Biochemist: What are the two sequences?

Structural biologist: The target is a YtkA-like domain-containing protein from Methylobacterium: MPKSAPPMPPELKDYAFELLDPGTKSGEATLKVRLLDKRVEKPVADALVYAHRLDMAPDGMPTMTGKLKPEASPGPGIYAFRANLAMEGRWRLSLAAKVPGETGTVQDQLVLKAVE

The starting design is an 82-residue minibinder: SKREFVERLERQLARRLGISVEEVKRVARRHGINFRDKISRIEKAMGFKLDSLSPRKKSLFFRLFLRQAERMMRRALREEAQ

This is the structural model for those sequences.
């Protein structure tokens, strides 16, 4: 057994996801996020979003997940997902990504509200 | 059961809205609101069964659903007052 775990890659703090439509109707929707380099406020194209999760943790139900499937990017620096926000309430979109030219990861959590 | 859940929901709605349970049912019917069917659709979409939830999770779901149901009922009542 190894004596220690391998180090985790560092979190890149100069990058952030921005939710483009923070309020949406419940049901099936396309969610879009922009990945920004905060130092220059420019979109980051060609990131690899390698983990994604949609759940109702903001309303106390973190094990209640919504369907979430990546879609083709609608433009540079924008990453899209087909989602099912099955009930009204607050949802958490959790994302992890690798950025070209970086050795760390971007990890972010965004809150959105699904309404009728 | 889902029936018991909806009956409890209707009693709580009546209390919060200051109307009878029968009026809750009538208003819901007039506005095409079917709480049992809505719960069934949520069950399918999120991959759970209401009757299989722990008591804690069922309580959380009830509170969230009641909040949504109350908003739907208040909207319906406002539309009738116009």
């Amino acid at each position: 057994m190894p004596k220690s775990a391998p180090p985790m890659p560092p979190e890149l703090k100069d990058y952030a996801f921005e939710l483009l439509d923070p309020g949406t109707k419940s049901g099936e929707a396309t969610l879009k996020v922009r990945l920004l380099d905060k130092r220059v406020e420019k979109p980051v194209a060609d990131a690899l979003v390698y983990a994604h999760r949609l759940d109702m943790a903001p309303d106390g139900m973190p094990t209640m997940t919504g369907k979430l499937k990546p879609e083709a990017s609608p433009g540079p620096g924008i990453y899209a997902f087909r989602a099912n926000l099955a009930m009204e309430g607050r949802w958490r979109l959790s994302l992890a990504a690798k950025v070209p030219g970086e050795t760390g990861t971007v990890q972010d959590q965004l809150v959105l509200k699904a309404v009728e | 059961s889902k029936r018991e859940f909806v009956e409890r929901l209707e009693r709580q709605l009546a209390r919060r809205l200051g109307i009878s349970v029968e009026e809750v049912k009538r208003v819901a019917r007039r506005h095409g609101i079917n709480f049992r069917d809505k719960i069934s659709r949520i069950e399918k979409a999120m991959g759970f069964k209401l009757d299989s939830l722990s008591p804690r999770k069922k309580s959380l779901f009830f509170r969230l659903f009641l909040r949504q149901a109350e908003r739907m009922m208040r909207r319906a009542l406002r539309e009738e007052a116009q």

Biochemist: Where do they meet?

Structural biologist: Mostly on methionine-rich target loops, around M56 to T65 and A86 to E88. The binder presents its third and fourth helices and the loop between them. All structures and binding outcomes here are computer predictions, not measurements.

Biochemist: The first mutant changes the binder's A to Y at position 45 and F to W at position 61. How does it fare?

Structural biologist: It scores far below the starting design, with no reliable pose. In the starting binder, A45 on helix 3 grazes target N84 and A86, while F61 on helix 4 rests against target M87. Both replacements are larger, so crowding is plausible.

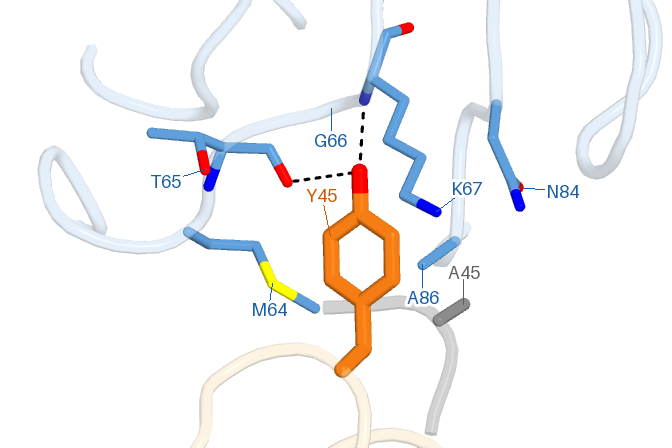
A to Y at binder position 45 near target N84 and A86, with the old side chain gray, the new one orange and target residues blue. In every panel, a dashed line is a polar contact in that particular model; some don't hold up in repeat predictions, and the text doesn't count them.

Biochemist: What about L to F at position 60 and R to Y at position 75, both on helix 4?

Structural biologist: Predicted affinity decreases sharply, and the model cannot place the binder confidently. Binder L60 lies against target G60 and M61, while R75 only brushes target E116. A rigid ring may fit poorly at either spot.

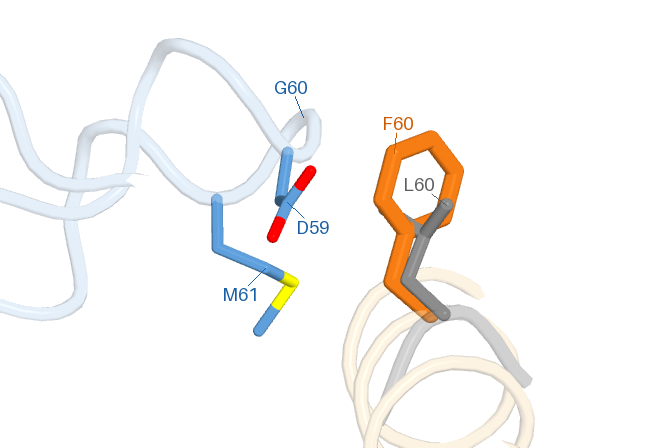
L to F at binder position 60, with target D59, G60 and M61.

Biochemist: And K to L at position 57, L to W at position 64 and Q to N at position 68?

Structural biologist: That mutant is a much poorer predicted binder, without a dependable pose. Leucine cannot make K57's hydrogen bond to target T63. Tryptophan adds bulk where L64 meets target D59, M61 and M87, and asparagine shortens the reach toward target E88. Any of these could matter.

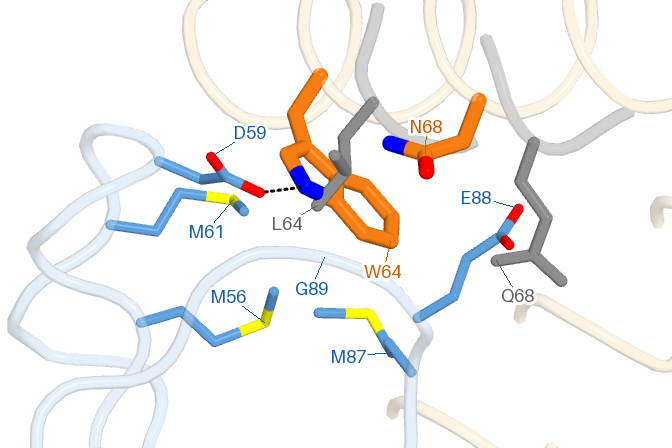
L to W at binder position 64 and Q to N at position 68, with target D59, M61, M87 and E88.

Biochemist: Suppose it is L to F at position 64, with R to Q at position 71?

Structural biologist: The pair is computed to be strongly unfavorable, and the pose is uncertain. Neutral glutamine cannot replace the salt bridge from binder R71 to target E88, and the ring may be awkward among the target's methionines.

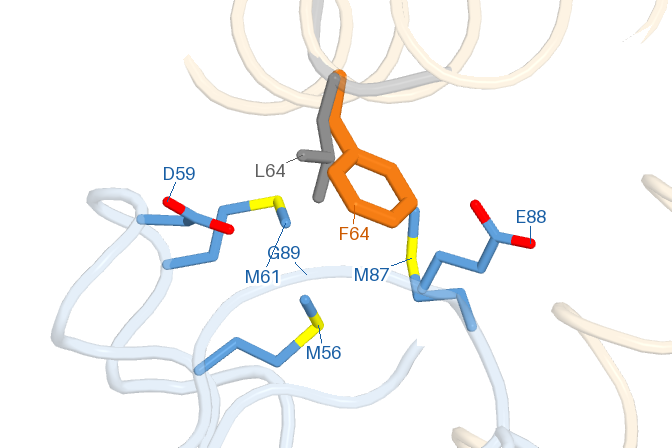
L to F at binder position 64, laid onto the earlier design's pose, with target D59, M61 and M87.

Biochemist: How about I to W at position 42 and Q to Y at position 68?

Structural biologist: This scores far below the start, with no convincing placement. Binder I42 on helix 3 normally sits against target M87, and Q68 against target E88. Two large aromatics might hold the helices away from that loop.

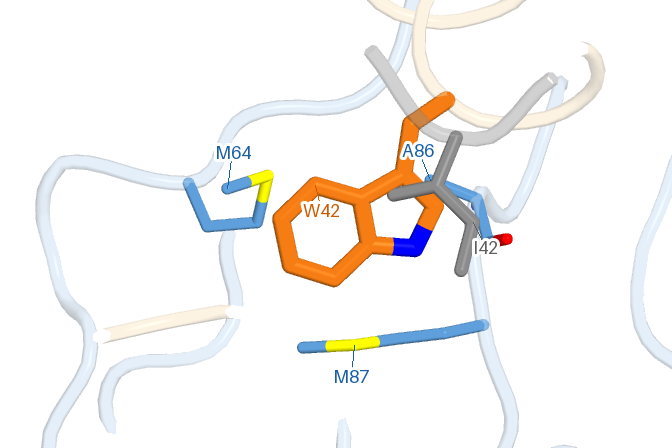
I to W at binder position 42, with target M64, A86 and M87.

Biochemist: What comes of K to E at position 57, L to M at position 60 and M to L at position 73?

Structural biologist: Predicted affinity increases, and this becomes the running best. Binder E57 keeps the hydrogen bond to target T63 despite the reversed charge. Binder M60 retains target M61 but loses G60, and position 73 has no steady contact either way. Binder R71 also gains a salt bridge and packing with target E116. No single change can be credited.

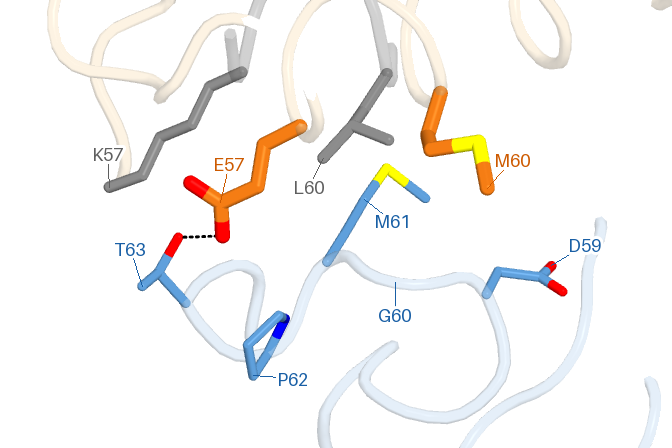
L to M at binder position 60 and K to E at position 57, with target G60, M61 and T63.

Biochemist: On that background, what of A to D at position 45, L to F at position 53 and L to I at position 64?

Structural biologist: It is a far poorer predicted binder. Binder D45 gains a hydrogen bond to target N84, but the loop's F53 only skims target M64, where leucine sat snugly. Binder I64 loses target D59, and M46 loses target M56 and M87. The new bond apparently cannot offset the lost packing.

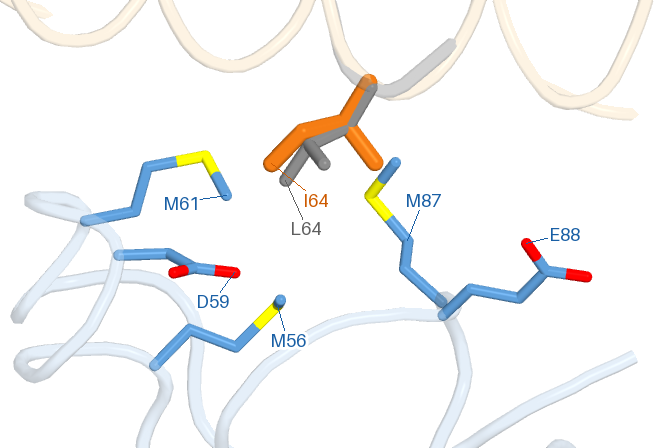
L to I at binder position 64, with target D59, M61 and M87.

Biochemist: And R to G at position 71 with R to A at position 75?

Structural biologist: Predicted affinity falls steeply, and no trustworthy pose emerges. In the running best, binder R71 pairs with target E88 and E116, and R75 with E116. The changes remove all that charge pairing, and glycine may also loosen the helix.

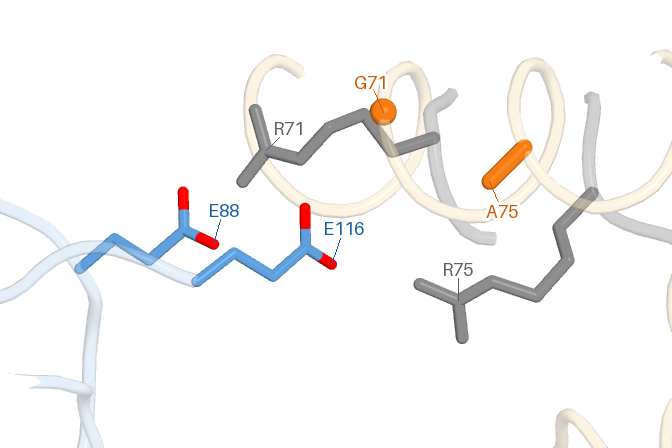
R to G at binder position 71 and R to A at position 75, with target E88 and E116.

Biochemist: What about R to S at position 36, A to N at position 45 and M to I at position 60?

Structural biologist: The mutant scores below the running best. Binder position 36 stays clear of the target, N45 grazes the same residues as alanine, and I60 still meets target M61. The contacts don't explain the decline.

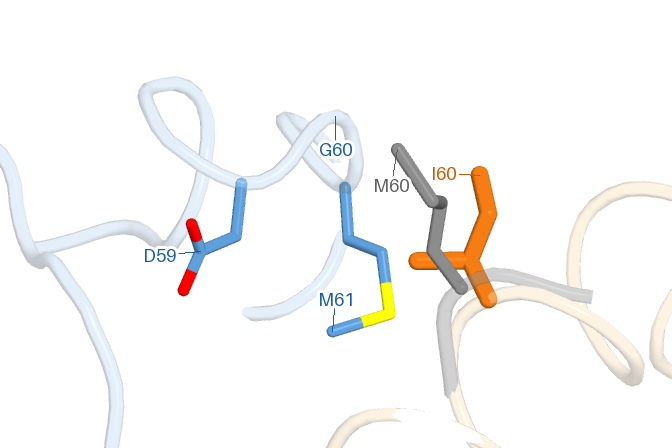
M to I at binder position 60, with target D59, G60 and M61.

Biochemist: In the binder's loop, what happens with K to D at position 49 and L to V at position 53?

Structural biologist: Predicted affinity increases greatly, and both changes carry forward. Position 49 makes no steady contact before or after, and V53 touches target M64 more lightly than leucine. Yet binder E57 now nestles against target M61 and T63 and hydrogen-bonds to T63's backbone. Perhaps the altered loop lets helix 4 settle better.

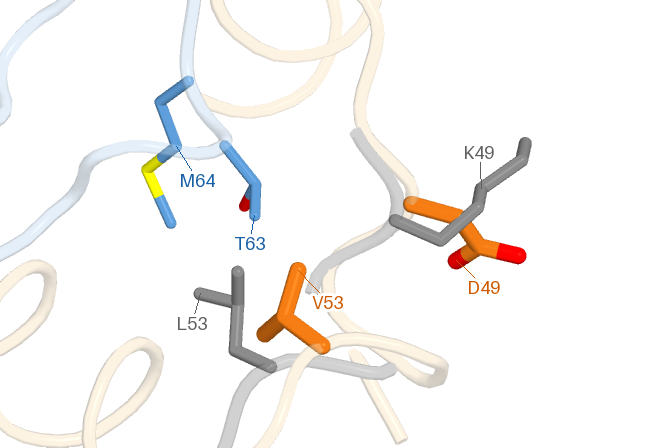
L to V at binder position 53 and K to D at position 49, with target T63 and M64.

Biochemist: How do F to W at position 61 and L to Q at position 64 fare?

Structural biologist: Together they are computed to be unfavorable. Binder W61 adds target M61 to its contacts with M64 and M87. Binder Q64 keeps target D59 and M87, adds M61 and hydrogen-bonds to D59. So extra contacts need not help; burying a polar amide among methionines may cost more than it returns.

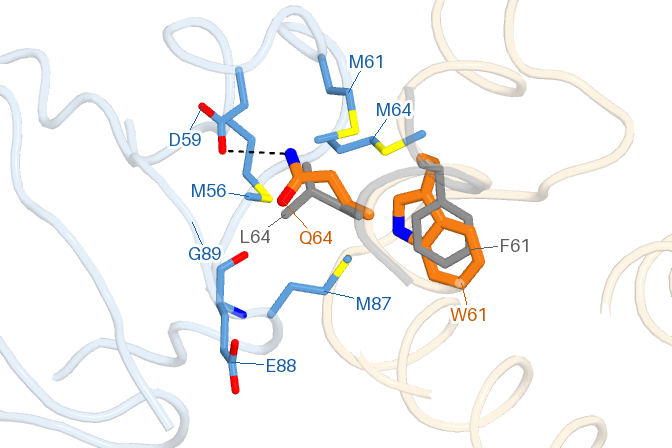
L to Q at binder position 64 and F to W at position 61, with target D59, M61, M64 and M87.

Biochemist: And M to W at position 60 with F to I at position 65?

Structural biologist: That scores far below the running best, with the pose unresolved. Binder M60 lies on target M61, where tryptophan may be too bulky. Binder F65 hardly reaches target M87, so replacing it might instead disturb the binder's own packing.

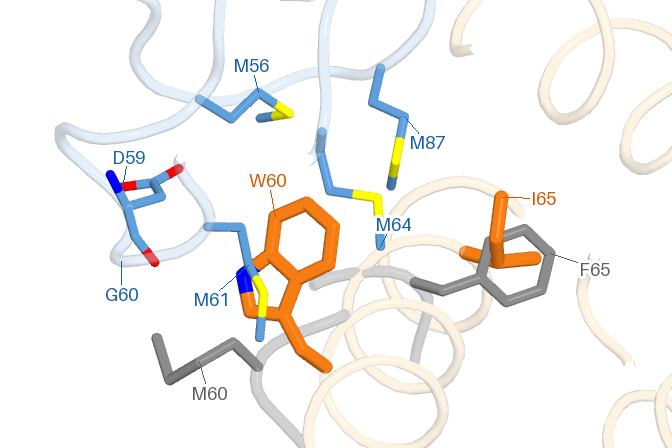
M to W at binder position 60 and F to I at position 65, with target G60, M61 and M87.

Biochemist: What about M to I at position 46 and R to V at position 71?

Structural biologist: The result is a much poorer predicted binder. Binder M46 contacts target M56, M64, A86, M87 and W91, and its backbone hydrogen-bonds to target T65. Isoleucine keeps only M64 and A86, while V71 gives up both salt bridges. Losing these polar links may be the main cost.

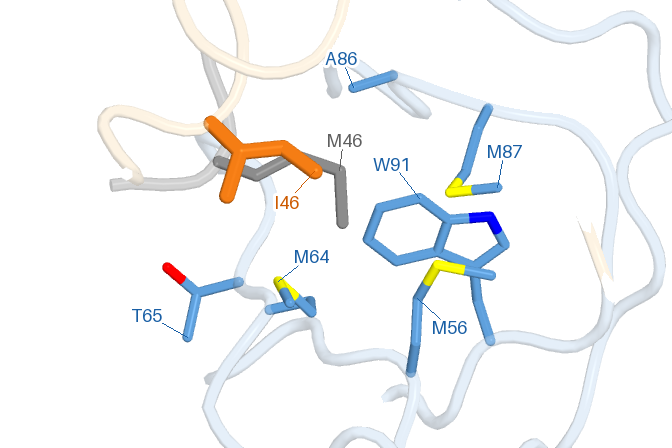
M to I at binder position 46, with target M56, M64, T65, A86, M87 and W91.

Biochemist: And A to G at position 28 with M to G at position 46?

Structural biologist: This mutant scores above the running best and replaces it. Position 28, on helix 2, has no steady target contact. Binder G46 sheds methionine's packing but keeps the backbone hydrogen bonds to target T65. Meanwhile binder I42 gains target M64, A45 settles on target A86, and F48 gains target M61. Removing the side chain may permit a closer fit, though its effect isn't isolated.

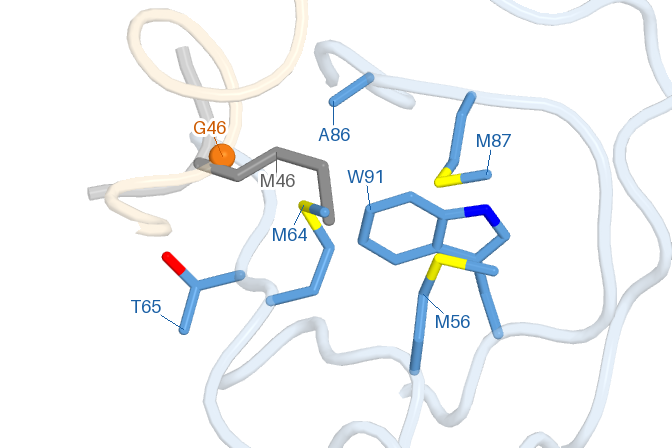
M to G at binder position 46, with target M64, T65, A86 and M87.

Biochemist: From there, what of M to Q at position 60 and F to A at position 61?

Structural biologist: Predicted affinity decreases. Binder Q60 keeps target G60 but loses M61. Binder F61 spans target M61, M64 and M87, whereas alanine only brushes M61. New contacts from binder L64 and F65 seem not to repay that lost hydrophobic cover.

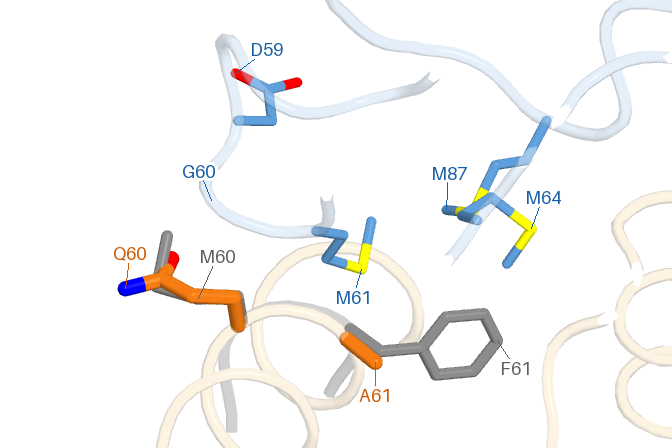
M to Q at binder position 60 and F to A at position 61, with target G60, M61, M64 and M87.

Biochemist: How about F to Y at position 65 and R to M at position 75?

Structural biologist: It scores about level, so the running best stays. Binder Y65 loses a faint contact with target M87, and M75 loses the salt bridge to target E116. That bridge appears dispensable, at least while binder R71 remains.

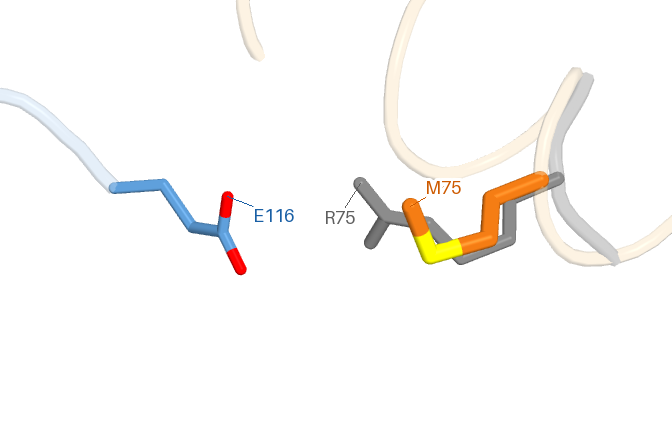
R to M at binder position 75, with target E116.

Biochemist: What about I to F at position 42, A to S at position 45 and F to M at position 61?

Structural biologist: The combination is computed to be highly unfavorable. Binder F42 adds target A86, but S45 now only grazes it. The binder's new M61 keeps just target M64, and binder F48 loses target M61 and T63. The hydrophobic cluster seems to rearrange into a worse fit.

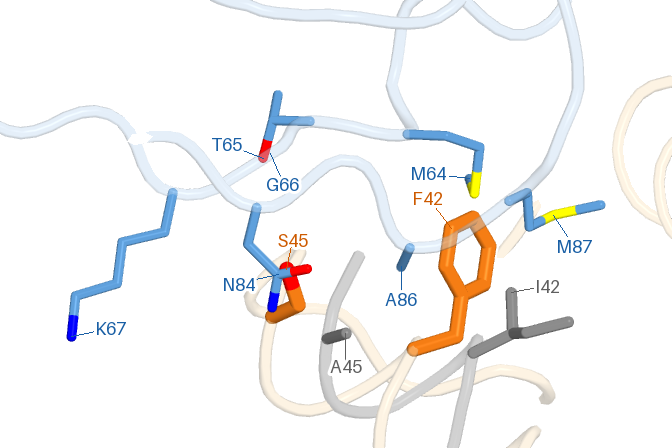
I to F at binder position 42 and A to S at position 45, with target M64, A86 and M87.

Biochemist: And I to L at position 42, E to A at position 57 and R to K at position 75?

Structural biologist: Predicted affinity drops a long way. Binder L42 trades target M64 for A86, and K75 misses target E116. Binder A57 loses both hydrogen bonds to target T63 and the packing along M61 to T63. Since position 75 tolerates methionine, I suspect the other two changes more.

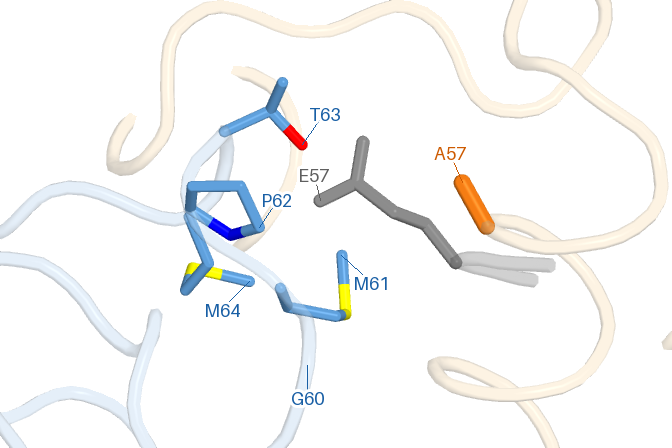
E to A at binder position 57, with target M61, P62 and T63.

Biochemist: What happens with G to T at position 47 and V to H at position 53?

Structural biologist: It scores far below the running best. Binder T47 gains a hydrogen bond to target T65, but H53 loses valine's contact with target T63, and binder F48 comes away from target M61 and T63. The loop may need glycine's backbone freedom, valine's compactness, or both.

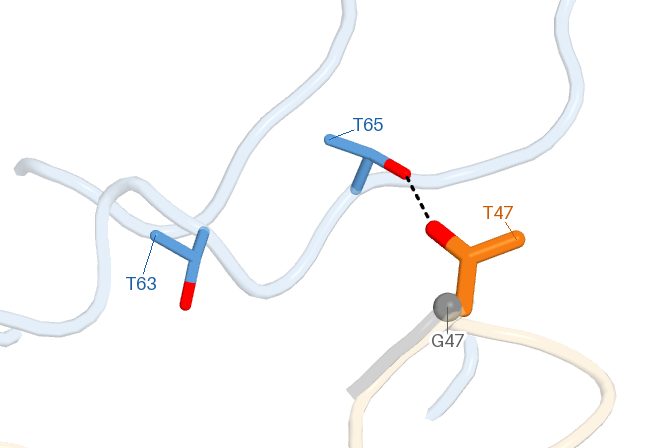
G to T at binder position 47, with target T63 and T65.

Biochemist: Which design is best overall?

Structural biologist: The one carrying G28, G46, D49, V53, E57, M60 and L73. It is a far better predicted binder than the start, with a confidently modelled interface: SKREFVERLERQLARRLGISVEEVKRVGRRHGINFRDKISRIEKAGGFDLDSVSPREKSMFFRLFLRQAERMLRRALREEAQ

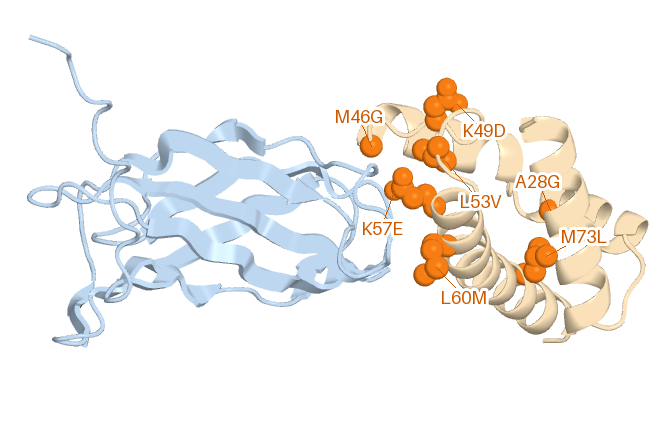
The whole final complex, target pale blue and binder pale orange, with side chains that differ from the start as orange spheres.

Biochemist: So what does this target want from a binder?

Structural biologist: The predictions favor closely fitted hydrophobic side chains over the target's M61, M64 and M87, supplied by binder I42, F48, F61 and L64, with flexible M60 alongside. They favor small residues at binder positions 45, 46, 47 and 53, with the backbone at 46 hydrogen-bonding to target T65. Around that patch, they favor binder E57 bonding to target T63 and R71 pairing with target E88 and E116, while position 75 is more forgiving.

The changes are mostly seen in combination, so these preferences are inferences. The predictions argue against larger aromatics at binder positions 42, 45, 60 and 64, against removing the charge at 71, and against trading hydrophobic packing for an extra hydrogen bond.